Engineer: What surface does the binder cover on this target, a DUF1330 domain-containing protein from Reichenbachiella sp.?

Analyst: A mostly helical patch formed by two separate stretches of the chain, where glutamates and glutamines lie among hydrophobic side chains. Every structure and outcome here is a computed prediction, and none has been tested experimentally.

Engineer: The target sequence is: MEKVILVVLATINPLEKEAANHYMTQANEMFKSVGAKPLYKYPLEKQFIGKLNIQMTAAIEFPNQKSFDAVFESEAYQQLIPDREKGFSFLNAYISKPAAK

The binder is an antibody Fv, starting as: VH: DVQLQESGPSLVKPSQTLSLTCSVTGDSVTRGAWSWIRKFPGNRLEYMGYVSSSGRTNYNPSLKSRISITRDTSKNQYYLDLNSVTTEDTATYYCANRGGKYWGQGTLVTVSA VL: DIVLTQSPATLSVTPGNSVSLSCRASQSVYSFLHWYQQKSHESPRLLIKFASTLESGIPSRFSGSGSGTDFTLSINSVETEDFGMYFCQQLTPLSVTFGGGTKLEIK

A model of the two together, with the target as the first chain:
Amino acid sequence: MEKVILVVLATINPLEKEAANHYMTQANEMFKSVGAKPLYKYPLEKQFIGKLNIQMTAAIEFPNQKSFDAVFESEAYQQLIPDREKGFSFLNAYISKPAAK
Amino acid sequence: DVQLQESGPSLVKPSQTLSLTCSVTGDSVTRGAWSWIRKFPGNRLEYMGYVSSSGRTNYNPSLKSRISITRDTSKNQYYLDLNSVTTEDTATYYCANRGGKYWGQGTLVTVSA
Amino acid sequence: DIVLTQSPATLSVTPGNSVSLSCRASQSVYSFLHWYQQKSHESPRLLIKFASTLESGIPSRFSGSGSGTDFTLSINSVETEDFGMYFCQQLTPLSVTFGGGTKLEIK
């Protein structure tokens, strides 16, 4: 089945570290529960080109679209949205797919 | 305050379709996800499925060929249709929000010739 | 499918004593487990969400613990209103299932 890649760029709100940590911990458990796995996770130490100040990047691979939808439509995920909004001063997420081959 | 109430027939004949309505007050059926659960004689609970805020449905695989959950946002109601019932579908049927905080009072449906 | 096994099937207790009810999952459900109470002729009542979070309006004598495969609902100093059925429910993103229940009855 076609895998789904979630790419995340984020900066933690330093005044809300507990909310950010709770979101990340619980979201990671949900990812694991459907067989999703991290492809990479990197802190971003300094900006080389551009002007957008991002602290971290990650990618998560989901086995298929069904598993992706199951996580993000779940009651457990919906209850985390306030922590996501409070805990991150910036968070963008992008849906992608594996490169051919 | 959110309230849910089931309505529909209490007696259905085998091979017919069981159709139930859940009326929701105090919240919109377009907010969150709304589910059907049934309780068999002997106190066994079975999760049947839900309709999400986007209208997407998710069904228990054991029921997938027979179940349909739909909604009418103008009436603030959602529905259960269970096709081709047998006596084994005799149960108390509940509507509930997916989070499990709000439940209807339940309605007993007997499937009998 | 994820099977939830609740034990004991029946638990007899004198009011005032404390009890623990067990729910065991056939595979990890992480913390995605709820506990419900259901009295005769009533709808289920959510007690504990996500293994250990007490639902608003539920007495503090109820508590939940565990993660992964082993979960416990504890009732400190059982009151007469607590008798009835107790169900665990797992709600991992891929499925929702219920345990077979534990009947809590007066000794």

Numbering runs sequentially along each chain, without an antibody scheme, and binder residues are labelled heavy or light. What comes of light Y30F + F32Y + F50I + L94I?

Analyst: That variant is predicted to bind worse. The changes span all three light CDRs, but neither it nor the start has a reliable placement on the target, so contacts cannot explain the drop. The start remains the working design.

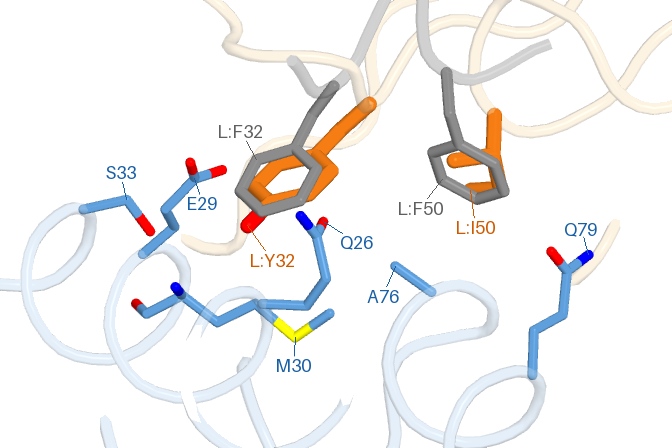
Light F32Y and F50I, with old side chains gray, new ones orange, and target residues including Q26, M30 and Q79 blue. In every panel, a dashed line is a polar contact in that particular model; the text counts only contacts that most of the models share.

Engineer: And light S31T + F32M + L91N?

Analyst: Computed binding goes up, and this becomes the working design, now with a well-defined placement. In CDR-L1, light T31 hydrogen-bonds to target Q26 and E29, while light M32 rests against target E29 and M30. Light N91 in CDR-L3 grazes target A76. Flexible methionine may fit the helix better than a rigid ring, but no single change can take the credit.

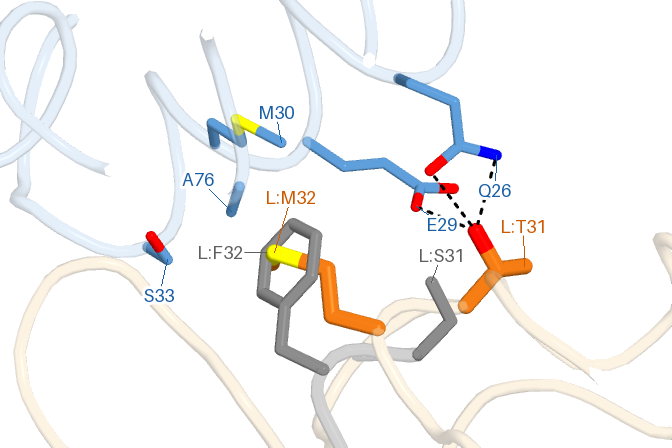
Light F32M and S31T beside target Q26, E29 and M30.

Engineer: With those kept, what about heavy S54T + N97D + G99A?

Analyst: It underperforms in silico. Heavy S54 in CDR-H2 normally hydrogen-bonds to target E73. In CDR-H3, heavy G99 forms a backbone hydrogen bond with target Q79, and heavy N97 has no consistent partner. The variant's placement is uncertain; perhaps an added negative charge is unwelcome near this acidic surface.

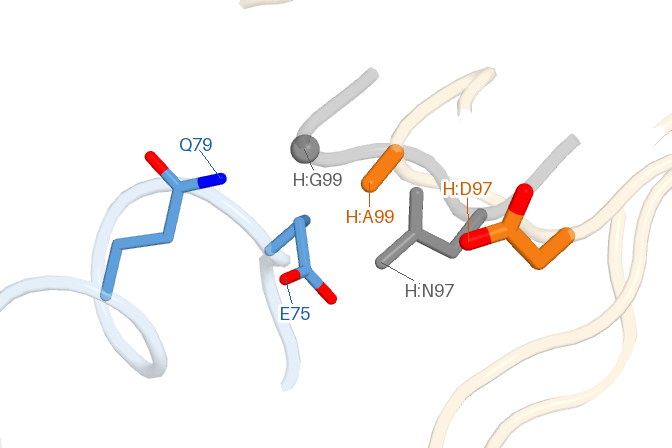
Heavy G99A and N97D with target E75 and Q79.

Engineer: How does light F50Y fare alone?

Analyst: It is predicted to bind far worse. Light F50 in CDR-L2 lies against target Q26, Q79 and L80, and with tyrosine there the binder has no dependable placement. Only a hydroxyl is added, which suggests the site lacks either room or a hydrogen-bond partner for it.

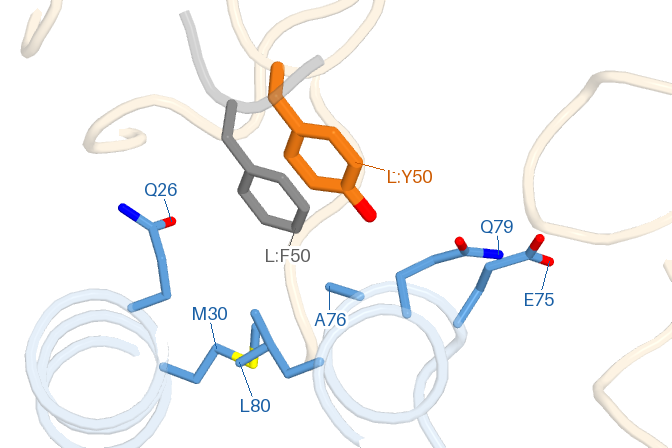
Light F50Y among target Q26, M30, Q79 and L80.

Engineer: What about heavy G32M + S54N + G99A + light P93H?

Analyst: Computed binding falls sharply, and the docking becomes unclear. Light P93 in CDR-L3 nestles among target M30, V34, A70 and V71, a hydrophobic cluster that probably suits a larger, polar histidine poorly. The heavy changes could also disturb the hydrogen bonds to target E73 and Q79.

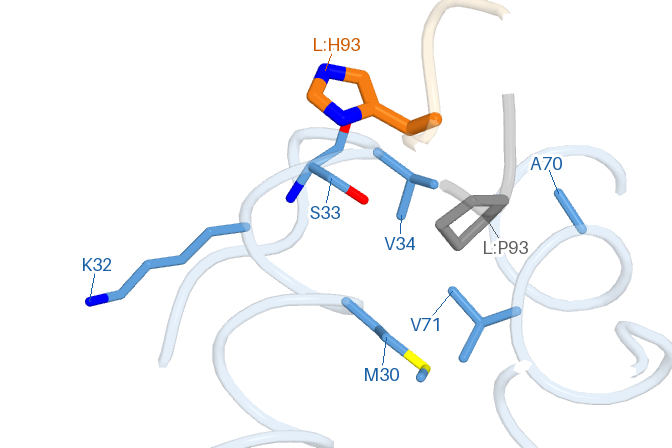
Light P93H, overlaid on the earlier design's pose, near target M30, V34, A70 and V71.

Engineer: Heavy S54Q + R98L + light F50V?

Analyst: That underperforms badly in silico, with no trustworthy new contacts. Heavy R98 only skims target S74 and E75, so the likelier costs are that valine cannot fill the space of the light F50 ring, or that glutamine overshoots the heavy S54 bond to target E73.

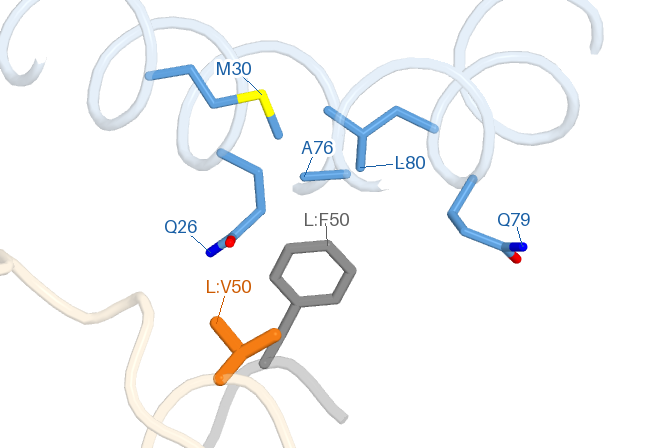
Light F50V with target Q26, Q79 and L80.

Engineer: What does heavy G32L + S53G + G99K + light T31I do?

Analyst: It is predicted to bind much worse and finds no settled position. Heavy G32 and S53 sit at the edge of contact with target Q78. Replacing two glycines with long side chains may crowd the interface, and isoleucine lacks the hydroxyl that light T31 offers target Q26 and E29.

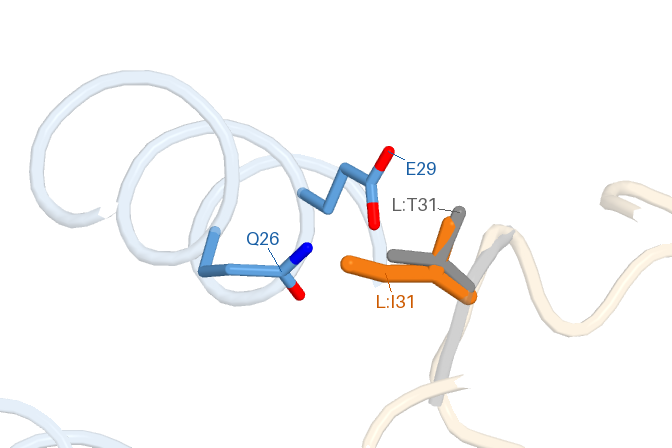
Light T31I, superimposed on the earlier design's pose, beside target Q26 and E29.

Engineer: And heavy S53N + light Y30F + F50Y?

Analyst: Computed binding drops steeply, leaving the placement in doubt. Light Y30 leans on target E29, K32 and S33, which phenylalanine might also manage. Since light F50Y is very costly alone, this says little about the other two changes.

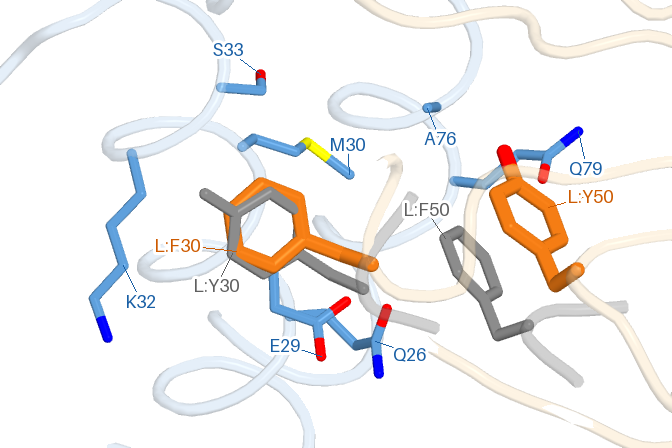
Light F50Y and Y30F with target Q26, E29, K32, S33 and Q79.

Engineer: How about heavy R56H + R98Y + light T31I + L94V?

Analyst: It underperforms by a wide margin in silico. Heavy R56 in CDR-H2 forms salt bridges with target D69 and E73, which a shorter, mostly neutral histidine is unlikely to keep. The light T31 hydroxyl goes too. With no reliable structure for the variant, both explanations remain inferences.

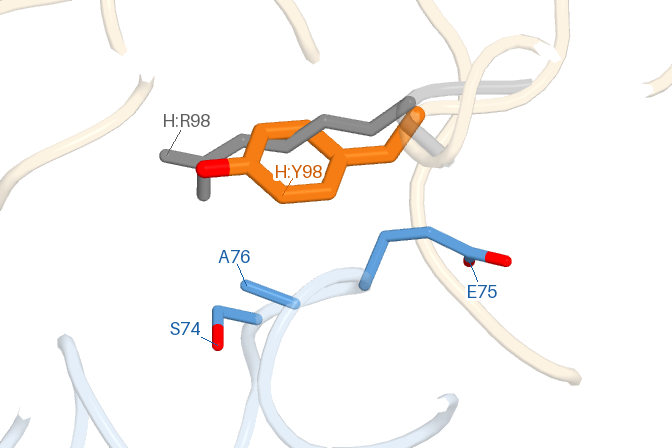
Heavy R98Y, placed on the earlier design's pose, near target S74, E75 and A76.

Engineer: What happens with just heavy G99S?

Analyst: Computed binding goes down, and the placement turns uncertain. Glycine may give CDR-H3 the shape or close approach needed for its backbone hydrogen bond with target Q79. That would also fit the losing variants carrying alanine or lysine here.

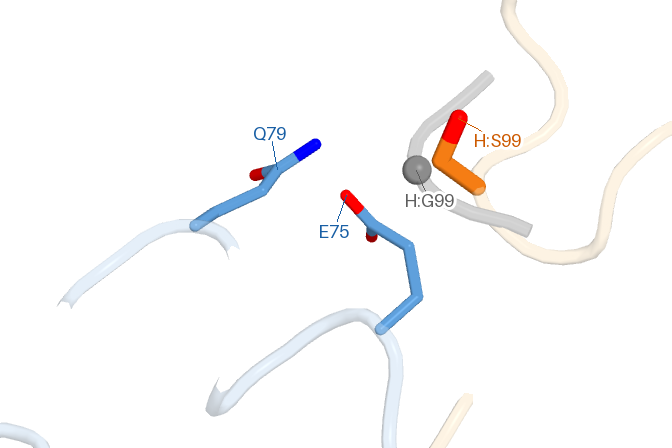
Heavy G99S beside target E75 and Q79.

Engineer: Heavy G32T + light T31L + M32F + N91A?

Analyst: The variant is predicted to bind far worse, with no clear docking. It alters all three light positions that arrived together in the working design, plausibly sacrificing hydrogen bonds to target Q26 and E29 and methionine's fit against target M30.

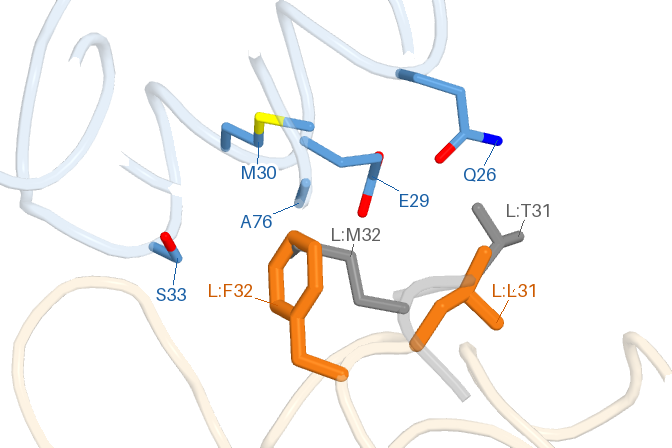
Light M32F and T31L with target Q26, E29 and M30.

Engineer: What of heavy G32R + light T31L + P93G?

Analyst: Computed binding goes down a long way. The new contacts are unresolved, but glycine removes the proline ring that meets target V34, A70 and V71 and may loosen CDR-L3. Leucine also cannot replace the side-chain hydrogen bonds of light T31.

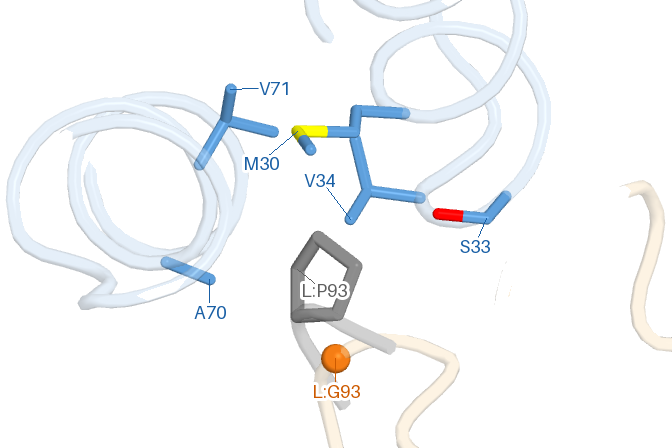
Light P93G, overlaid on the earlier design's pose, with target M30, V34, A70 and V71.

Engineer: And light T31K + M32F + N91K?

Analyst: It strongly underperforms in silico. Lysine might seem a natural partner for target E29, yet no convincing placement emerges. The space around target E29, M30 and A76 may be too tight for two long, charged side chains and a ring.

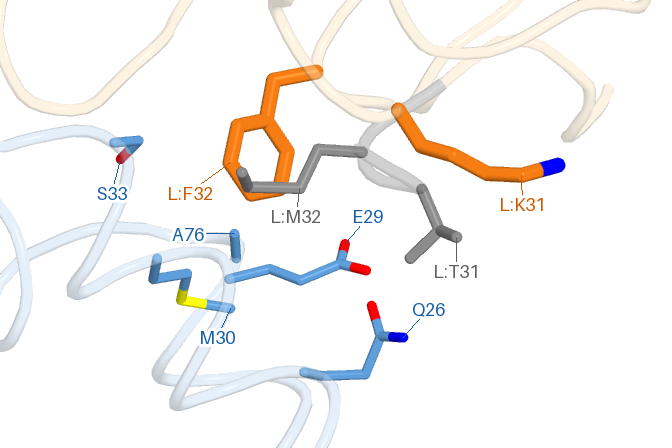
Light M32F and T31K near target E29, M30 and A76.

Engineer: What does heavy N97H do by itself?

Analyst: It is predicted to bind far better and joins the working design. Where asparagine has no lasting contact, heavy H97 brushes target Q78, hardly enough to explain the gain. Elsewhere, heavy S35 gains a hydrogen bond to target E75, heavy Y47 meets that same glutamate, and heavy Y50 meets target S74, although heavy R56 loses its salt bridge to target E73. Histidine may work indirectly by reseating the heavy chain.

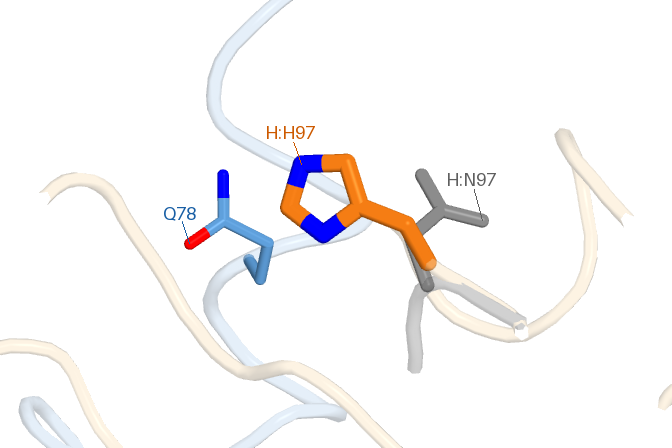
Heavy N97H beside target Q78, with the old binder superimposed on the new pose.

Engineer: From there, heavy S35T + light T31K + F50L?

Analyst: Computed binding falls sharply. Heavy T35 loses serine's hydrogen bond to target E75, and light K31 trades the bond to target Q26 for a glancing contact with target E29. Light F50 spans target H22, Q26, Q79 and L80, whereas leucine keeps only Q26. The bonds from heavy Y47 to target E75 and light T53 to target H22 also vanish, so both chains appear to fit less closely.

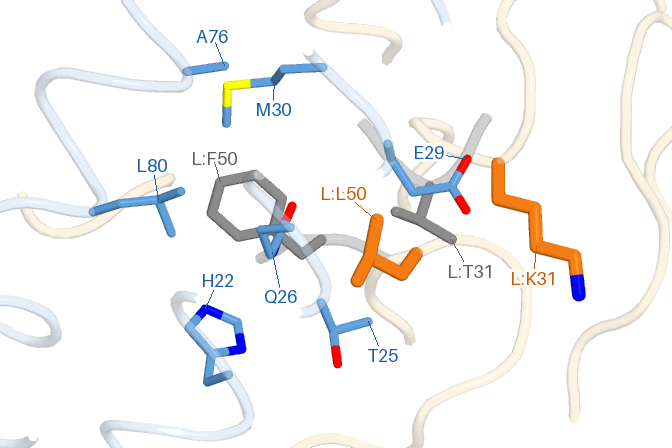
Light F50L and T31K with target H22, Q26, E29 and L80.

Engineer: How does light Y30N compare?

Analyst: It is predicted to bind worse. Tyrosine covers target K32 and S33, while asparagine lies against target E29 instead. Light M32 also picks up target E29, but light P93 slips off target V34 and A70, and light T53 loses its bond to target H22. The large ring probably helps position the light chain.

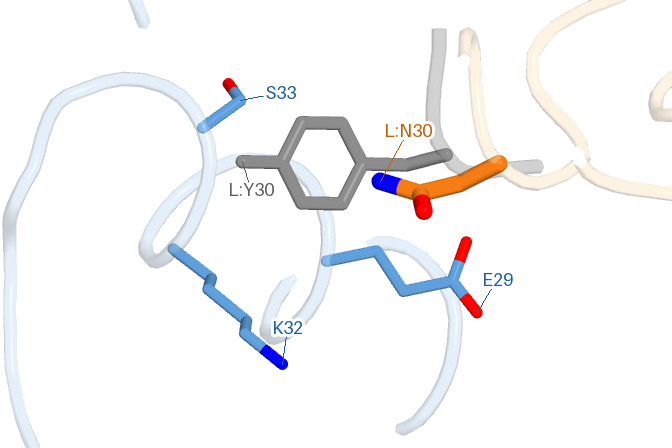
Light Y30N beside target E29, K32 and S33.

Engineer: And heavy A33M + Y50W + S52N + light L94F?

Analyst: It outperforms the working design in silico, and all four changes are kept. In CDR-H1, heavy A33 contacts target E75 and Q78; methionine stretches across target E73 and S74 as well. Light F94 covers target S33 and V34, where leucine scarcely reaches S33. In CDR-H2, heavy W50 shifts from target S74 and E75 to E73.

Heavy N52 and S54 lack the earlier hydrogen bonds to target E73, but heavy R56 regains its salt bridge there, and heavy G99 its bond to target Q79. Broader packing may outweigh the losses, though no change is isolated.

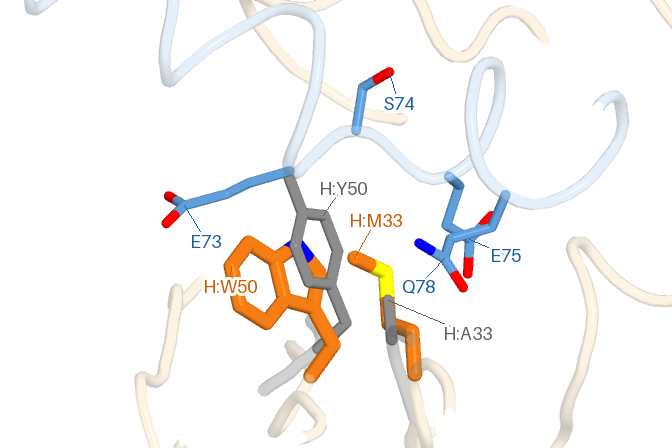
Heavy A33M and Y50W with target E73, S74, E75 and Q78.

Engineer: Which design comes out best overall?

Analyst: The one carrying heavy A33M + Y50W + S52N + N97H and light S31T + F32M + L91N + L94F. It is predicted to bind far better than the start, with a confidently modelled interface.

Its sequence is: VH: DVQLQESGPSLVKPSQTLSLTCSVTGDSVTRGMWSWIRKFPGNRLEYMGWVNSSGRTNYNPSLKSRISITRDTSKNQYYLDLNSVTTEDTATYYCAHRGGKYWGQGTLVTVSA VL: DIVLTQSPATLSVTPGNSVSLSCRASQSVYTMLHWYQQKSHESPRLLIKFASTLESGIPSRFSGSGSGTDFTLSINSVETEDFGMYFCQQNTPFSVTFGGGTKLEIK

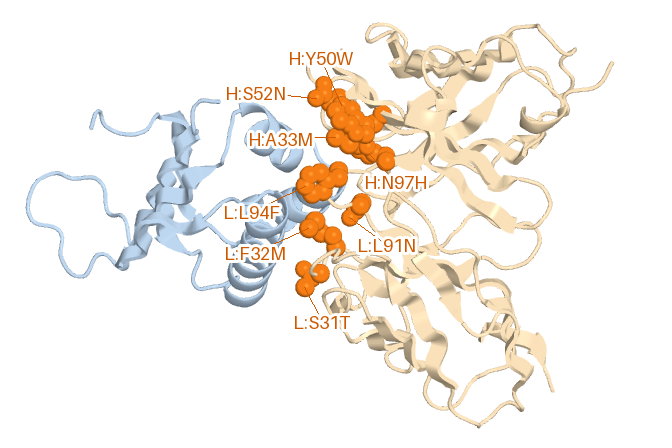
The whole final complex, target pale blue and binder pale orange, with side chains that differ from the start as orange spheres.

Engineer: So what does this target want from a binder?

Analyst: The predictions favor hydrophobic packing across both helical stretches, bordered by well-placed polar groups. On the light chain, that means phenylalanine at 50, reaching from target H22 and M30 to L80, flexible methionine at 32, and proline at 93 against target V34, A70 and V71. Aromatic rings at light 30 and 94 flank target S33. Light T31 and T53 hydrogen-bond to target Q26 and H22, and light H34 and N91 to target Q79.

On the heavy chain, they favor M33 and W50 for packing, R56 for the charge of target E73, and framework Y47 for a hydrogen bond to target E75. Histidine is preferred at heavy 97 despite little direct contact, and glycine at heavy 99.

Single changes argue against tyrosine at light 50, asparagine at light 30 and serine at heavy 99. With less certainty, combined changes argue against aliphatic residues at light 50, bulkier ones lacking a hydroxyl at light 31, and replacing light P93.